Minibinder edits against a HEPN domain-containing protein

The binder covers a largely helical surface of a HEPN domain-containing protein from the PVC group, where nonpolar side chains lie beside a loop bearing a glutamate. All structures and binding effects described here are computed, not measured.

Target sequence: MTAREQGVAVWLRKAENDWLNVQNNLASARIPWDTVCLHAQQAVEKTLKALLVQQGIAPPRIHDVSALMRRAFPEDASMRVWQDMCRQLTQCAVLTRYEGDDPSPTRAKKLVAKADQLRGVLLALLETKAISSEGGQA

Starting binder sequence: MSARERERRRVEREARELRRLVREIFEGIREMIEEDPYDLDTIDALEEAARKIRRRLERLRGRMEPKPLYDLQLSVALILATLKVNRGKAERQ

Predicted starting complex, target first:
């Protein structure tokens, strides 16, 4: 396993821990929706950072999911599907931290579903990209 | 105009066309999500289009600057990953 592959695995393990926290909190009798949204944002953020490491890019120390996506996918067209989702993830993390108000259960459920969708897409891409990156060197 | 310059212009035209097609597929995905995110016929059509673009991009390897080529290949990979996830959800309905 290369140093790059080891770095990717570290970020993915951290992202998996955040997603496990989402799942565990969703199973509780009283759901802390602010905490759920924060961990959902963190899971996507760390999965993006794993993708940046796979690309050979040092992940910036930021929480802005939109900025991370634009760094990972420089073609502007790539954001057409994901721009609104990334903005909402970033906004939820900011609002939870600064305003102190919980998101409504309805908004939180939608955000978690969107985060799961984007997380799934990024994980699928990581599987494909690992092969492509090494194939280009052969 | 030299043979080398004619080849460069051909590569540039193909790259512009492929970039345009990538943009159209992303727009097609956006429209699908608004209308019926689990329409398997639409997913099939978009996947086939993306695979054709992937093959055409591969033929530019060594003929096009590596960074712009890689960026387009990333976009096609993102398209295919997005469609794979939507296909999986459609099959679980």
């Amino acid at each position: 396993m290369t140093a790059r592959e080891q770095g990717v695995a570290v970020w993915l393990r951290k992202a998996e821990n955040d997603w496990l926290n989402v799942q565990n909190n969703l199973a509780s009798a009283r759901i802390p929706w602010d905490t759920v949204c924060l961990h959902a944002q963190q899971a996507v953020e760390k999965t993006l950072k794993a993708l940046l490491v796979q690309q050979g890019i040092a992940p910036p120390r930021i929480h802005d999911v939109s900025a991370l996506m634009r760094r990972a996918f420089p073609e502007d067209a790539s954001m057409r599907v994901w721009q609104d989702m990334c903005r909402q993830l970033t906004q939820c993390a900011v609002l939870t931290r600064y305003e102190g108000d919980d998101p409504s259960p309805t908004r939180a459920k939608k955000l978690v579903a969107k985060a799961d969708q984007l997380r799934g897409v990024l994980l699928a891409l990581l599987e494909t990209k690992a092969i492509s990156s090494e194939g280009g060197q052969a | 105009m030299s043979a080398r310059e004619r080849e460069r212009r051909r590569v540039e035209r193909e790259a512009r066309e492929l970039r345009r097609l990538v943009r159209e597929i992303f727009e097609g995905i956006r429209e699908m999500i608004e209308e019926d995110p689990y329409d398997l016929d639409t997913i099939d059509a978009l996947e086939e289009a993306a695979r054709k673009i992937r093959r055409r991009l591969e033929r530019l390897r060594g003929r096009m600057e590596p960074k712009p080529l890689y960026d387009l290949q990333l976009s096609v990979a993102l398209i295919l990953a997005t469609l794979k996830v939507n296909r999986g959800k459609a099959e679980r309905q």

The 93-residue binder meets the target with its first and third helices. Each mutant is built on and compared with the current lead, initially the starting design, and only predicted improvements carry forward. Edited residues are always the binder's.

1. p.Ser75Gly + p.Leu78Phe. In the third helix, Ser75 touches target Glu75 and hydrogen-bonds to target Ser78, while Leu78 rests against target Phe73 and Ser78. As a result of these edits, predicted affinity decreases. Phe78 additionally reaches target Met69, Trp82 and Val121, but Gly75 keeps no stable contact. The lost hydrogen bond and glycine's poor helix propensity may outweigh the ring's gains.

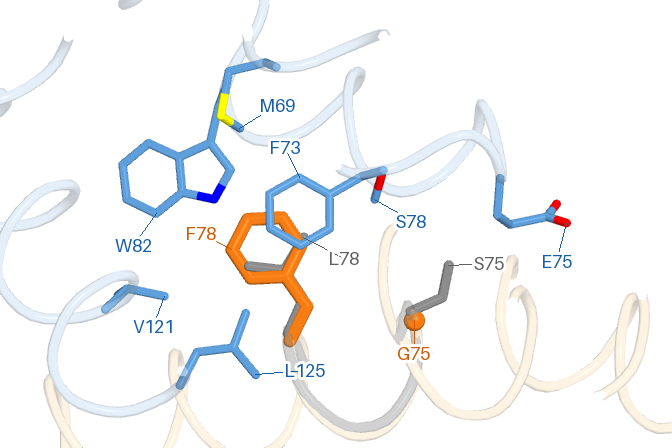
Edits p.Ser75Gly + p.Leu78Phe near target Phe73, Glu75, Ser78 and Trp82, with old side chains gray, new ones orange and target residues blue. These views use one predicted model apiece and draw its polar contacts as dashes; only those that persist from model to model count as bonds in the text.

2. p.Ile29Thr + p.Leu78Phe. Ile29, in the first helix, touches target Val81, and Leu78 meets target Phe73 and Ser78. From what the model says, the pair likely diminishes binding greatly. Phe78 again extends to target Trp82 and Val121, but Thr29 disengages and binder Ser75 loses its hydrogen bond. Threonine may be too small and polar to cover the valine.

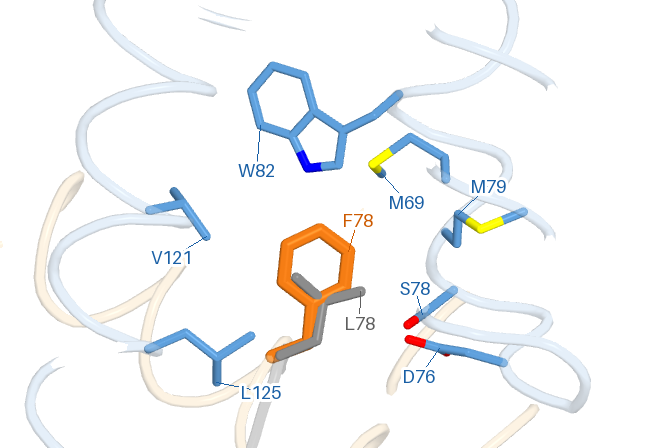
Edit p.Leu78Phe near target Met79, Trp82 and Val121.

3. p.Arg23Gln + p.Phe26Arg. Both first-helix residues touch target Ala77; Arg23 also lies against the like-charged target Arg80, and Phe26 against target Ser78. In this mutant, the binder's modelled hold is much weaker. Gln23 disengages, Arg26 retains only Ser78, and binder Arg19 loses its salt bridge to target Glu75. Any relief of repulsion seems outweighed by lost packing.

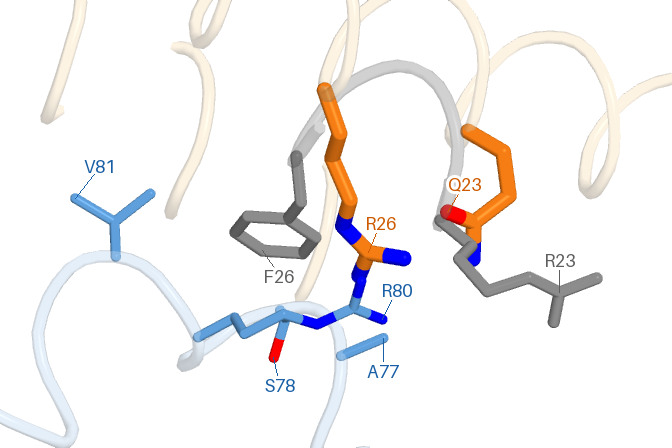
Edits p.Arg23Gln + p.Phe26Arg near target Ala77, Ser78 and Arg80.

4. p.Phe26His + p.Leu78Tyr. Phe26 and Leu78 both touch target Ser78, with target Ala77 and Phe73 as their respective other partners. The predicted direction for binding is steeply downward. No reliable bound arrangement emerges, so contacts cannot explain the result. Both edits add polar groups that may be costly to bury.

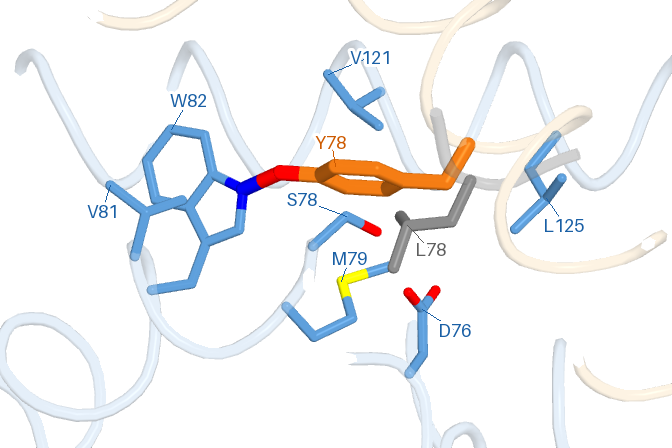
Edit p.Leu78Tyr near target Ser78, Trp82 and Val121.

5. p.Phe26Met + p.Ile29Ser. These residues cover target Ala77, Ser78 and Val81. Given both edits, the binder is expected to bind far worse. Met26 reaches all three, but Ser29 makes no lasting contact and binder Ser75 loses its hydrogen bond. As with threonine, a small polar residue at 29 may be a poor partner for valine, though methionine could share the blame.

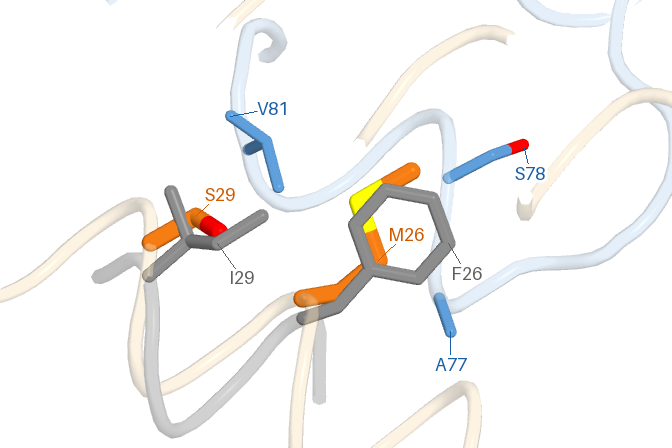
Edits p.Phe26Met + p.Ile29Ser near target Ala77, Ser78 and Val81.

6. p.Leu78Tyr + p.Thr82Met. Leu78 contacts target Phe73 and Ser78; one turn along, Thr82 touches target Trp82. In the presence of these edits, computed binding appears sharply diminished. The binder cannot be placed with confidence. Two enlarged side chains might crowd this patch.

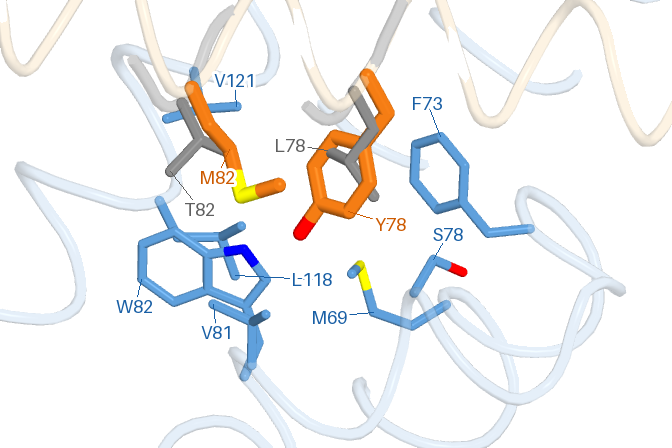
Edits p.Leu78Tyr + p.Thr82Met near target Phe73, Trp82 and Val121.

7. p.Ser75Asp + p.Leu78Tyr. Ser75 and Leu78 both engage target Ser78, and Ser75 also touches target Glu75. With these edits, predicted affinity decreases steeply, again without a dependable bound structure. Aspartate could repel Glu75. Tyrosine is common to all three unplaced mutants so far, suggesting that its hydroxyl suits this site poorly, although it is never tested alone.

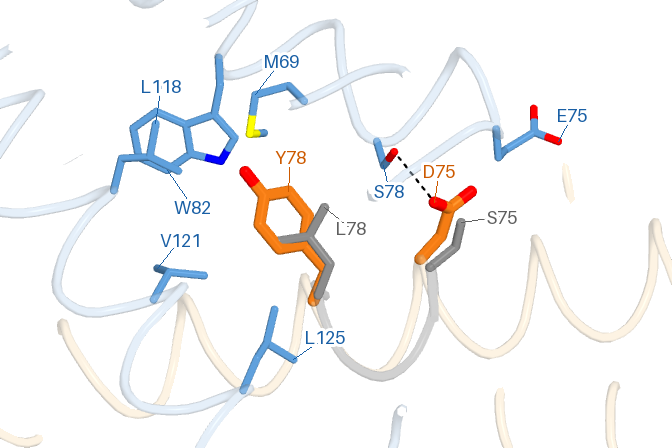
Edits p.Ser75Asp + p.Leu78Tyr near target Glu75, Ser78 and Trp82.

8. p.Lys84Leu + p.Lys89Ile. Late in the third helix, Lys84 grazes target Ala124 and Glu127, and Lys89 grazes target Gln117. According to the model, the pair likely has little effect on binding. Ile89 settles against Gln117, while Leu84 only brushes Ala124. These peripheral changes may be small or may cancel, and the starting design remains the current lead.

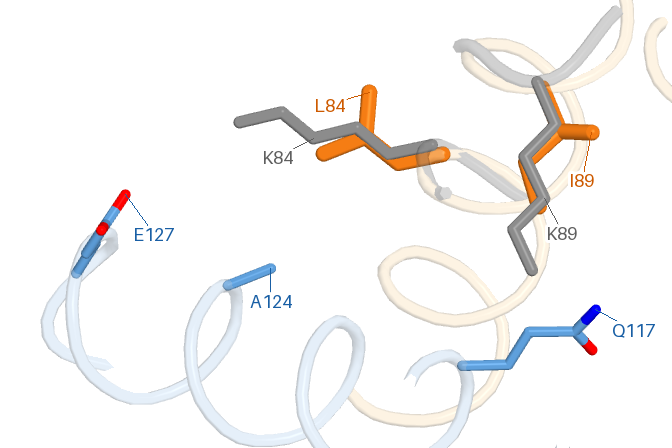
Edits p.Lys84Leu + p.Lys89Ile near target Gln117, Ala124 and Glu127.

9. p.Leu72Glu + p.Leu74Trp. In the third helix, Leu72 lies against target Glu75, while Leu74 skims target Gln55, Ala72, Phe73 and Pro74. This mutant's predicted hold is far weaker. Trp74 packs against target Leu51, Gln55, Phe73 and Ile131 and hydrogen-bonds to the target's Ala72 backbone. However, Glu72 sits near the like-charged Glu75, and binder Ser75 loses its hydrogen bond. Repulsion or displacement by the bulky ring could be responsible.

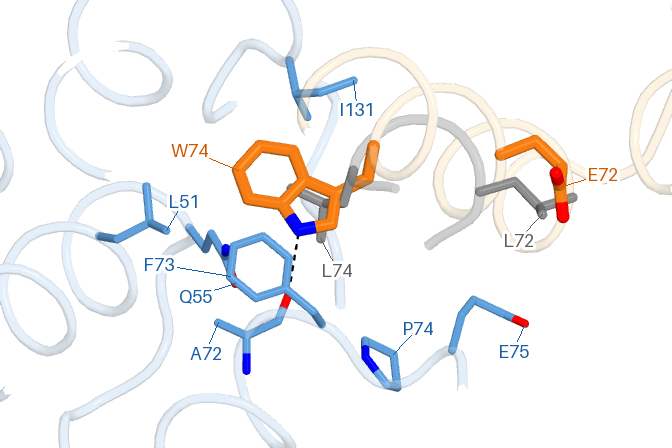
Edits p.Leu72Glu + p.Leu74Trp near target Gln55, Ala72, Phe73 and Glu75.

10. p.Leu78Pro + p.Thr82Val. The original residues cover target Phe73, Ser78 and Trp82. Predicted binding moves sharply downward, and no trustworthy complex results. Proline lacks the backbone NH needed for helical hydrogen bonding, so it plausibly distorts the third helix; valine's share is unknown.

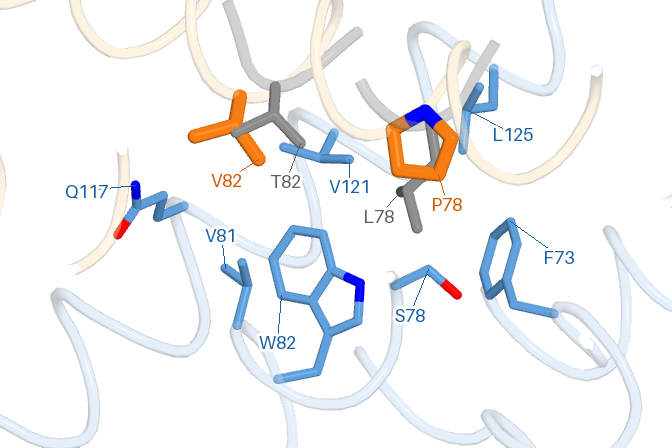
Edits p.Leu78Pro + p.Thr82Val near target Phe73, Ser78 and Trp82.

11. p.Thr82Asn + p.Asn86Met. Thr82 touches target Trp82, and Asn86, a turn further on, hydrogen-bonds to target Gln117. Given these edits, the binder is predicted to bind better. Asn82 hydrogen-bonds to Trp82 and packs against target Val121, while Met86 only brushes Gln117. Binder Glu34 also gains a salt bridge to target Lys114. Asparagine may satisfy the tryptophan's ring NH, though neither edit is isolated. This mutant becomes the current lead.

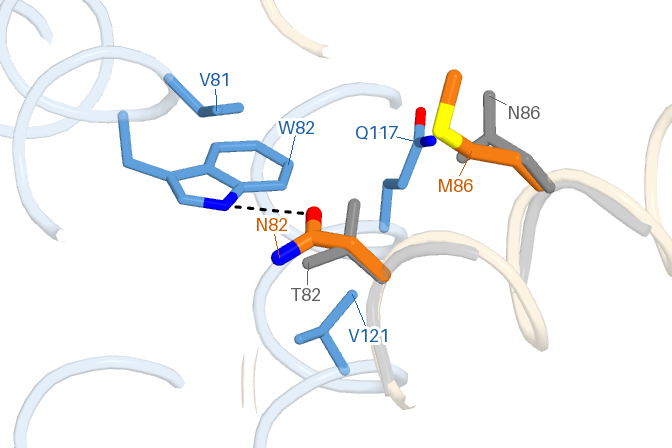
Edits p.Thr82Asn + p.Asn86Met near target Trp82, Gln117 and Val121.

12. p.Tyr70Leu + p.Asp71Thr. Early in the third helix, Tyr70 touches target Ser132 and hydrogen-bonds to its backbone, while Asp71 meets target Pro74. With these edits present, modelled binding appears greatly diminished. Leu70 merely grazes target Ile131, Thr71 shifts to target Glu75, and binder Ser75 loses its hydrogen bond. This end of the helix may be less well seated.

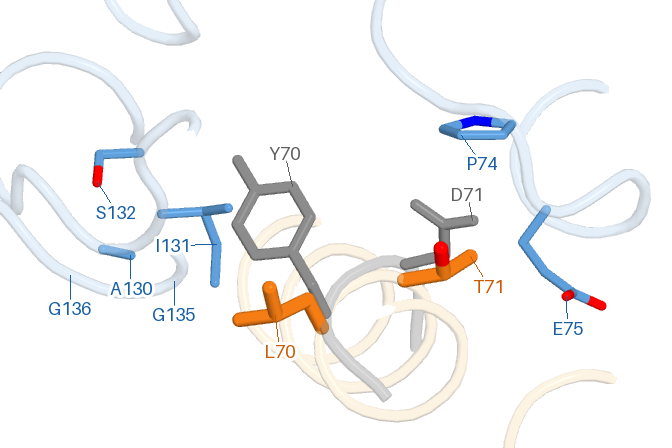
Edits p.Tyr70Leu + p.Asp71Thr near target Pro74, Glu75, Ile131 and Ser132.

13. p.Leu78Phe + p.Lys89Ile. In the current lead, Leu78 touches target Phe73 and Ser78, and Lys89 rests against target Gln117. As a result of the pair, predicted affinity increases. Phe78 adds target Met69, Val121 and Leu125, and Ile89 keeps Gln117. Binder Tyr38 gains a hydrogen bond to target Lys114, while the Glu34 salt bridge and Tyr70 hydrogen bond disappear. The ring plausibly fills the nonpolar patch better, with its earlier gains perhaps masked by partner edits, but its contribution is not isolated. Both edits join the current lead.

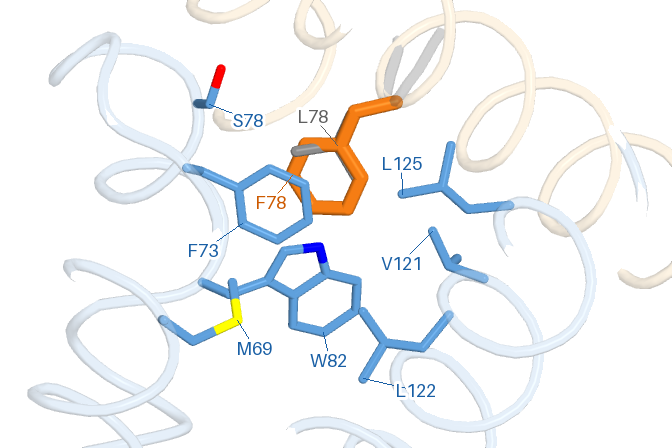
Edit p.Leu78Phe near target Met69, Phe73, Val121 and Leu125.

14. p.Phe26Tyr + p.Phe78Asn. Phe26 covers target Ala77, Ser78 and Val81; Phe78 spans target Met69, Phe73, Ser78, Val121 and Leu125. The model suggests that these edits greatly diminish binding. The binder sits differently, with Tyr26 retaining its partners but Asn78 only skimming Ser78. A small polar amide probably cannot replace the ring's packing.

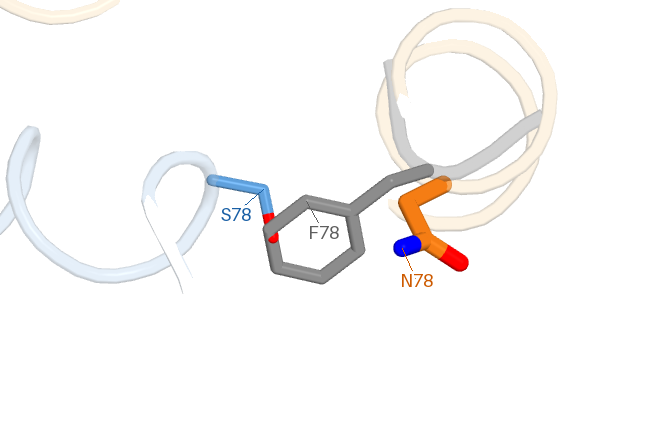
Edit p.Phe78Asn near target Ser78, with the previous binder superimposed on the mutant's pose.

15. p.Ile29Lys + p.Leu72Gly. Ile29 now only grazes target Val81, as Leu72 does target Glu75. In this mutant, the computed hold is much weaker, with no reliable placement. Such light contacts do not explain the loss; the two residues may also support the binder's own fold.

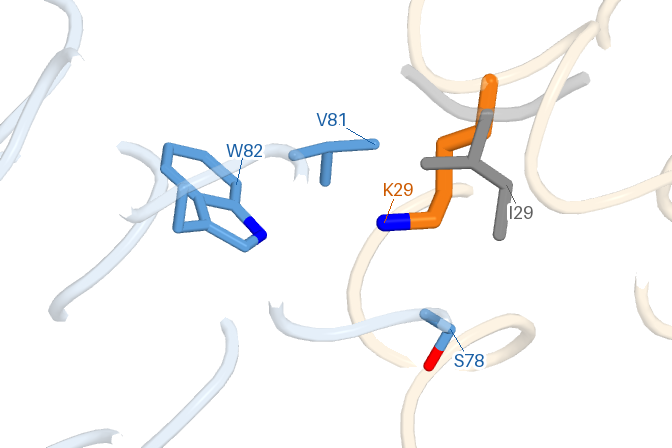
Edit p.Ile29Lys near target Ser78, Val81 and Trp82.

16. p.Phe26Trp + p.Ala81Pro. Phe26 meets target Ala77, Ser78 and Val81, while Ala81, in the third helix, fits against target Val121 and Leu125. The predicted direction for binding is strongly downward. Both replacements keep those partners, although binder Arg19 and Tyr38 lose packing against target Glu75 and Gln117, respectively. The contacts explain little; helix strain from proline or tryptophan's bulk may matter.

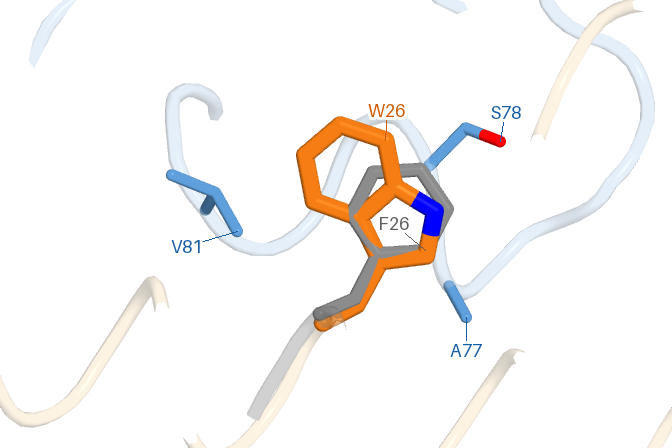
Edit p.Phe26Trp near target Ala77, Ser78 and Val81.

The best design overall is mutant 13, carrying p.Leu78Phe + p.Thr82Asn + p.Asn86Met + p.Lys89Ile. It has a confidently modelled interface and is predicted to bind better than the starting design.

Final binder sequence: MSARERERRRVEREARELRRLVREIFEGIREMIEEDPYDLDTIDALEEAARKIRRRLERLRGRMEPKPLYDLQLSVAFILANLKVMRGIAERQ

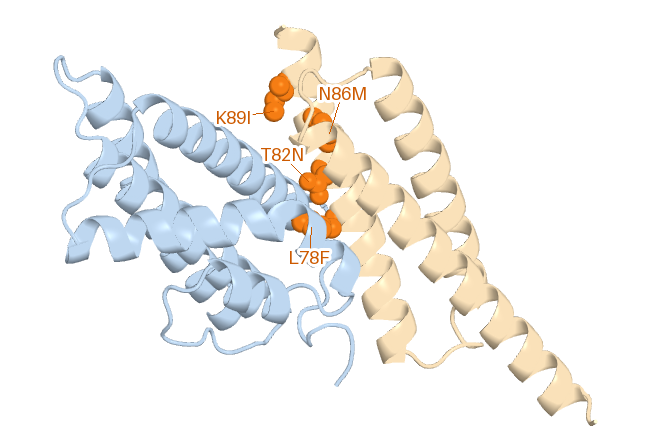
The whole final complex, with the target pale blue, the binder pale orange and side chains that differ from the start as orange spheres.

For this target, the predictions favor a nonpolar center: binder Phe78 against target Met69, Phe73, Val121 and Leu125, supported by small or branched side chains at binder Ala81 and Val85. They also favor keeping binder Phe26 over target Ala77, Ser78 and Val81, and a hydrophobic residue at binder position 29.

Around that center, the favored design supplies matched polar partners. Binder Ser75 and Asn82 hydrogen-bond to target Ser78 and Trp82, respectively; binder Arg19 and Arg23 pair with target Glu75; and binder Asp36 and Tyr38 engage target Lys114. Binder Ile89 covers target Gln117 at the edge.

The predictions argue against polar side chains at binder positions 29 and 78, acids near target Glu75, and proline or glycine within the third helix. Because every edit comes paired with another, these preferences remain inferences.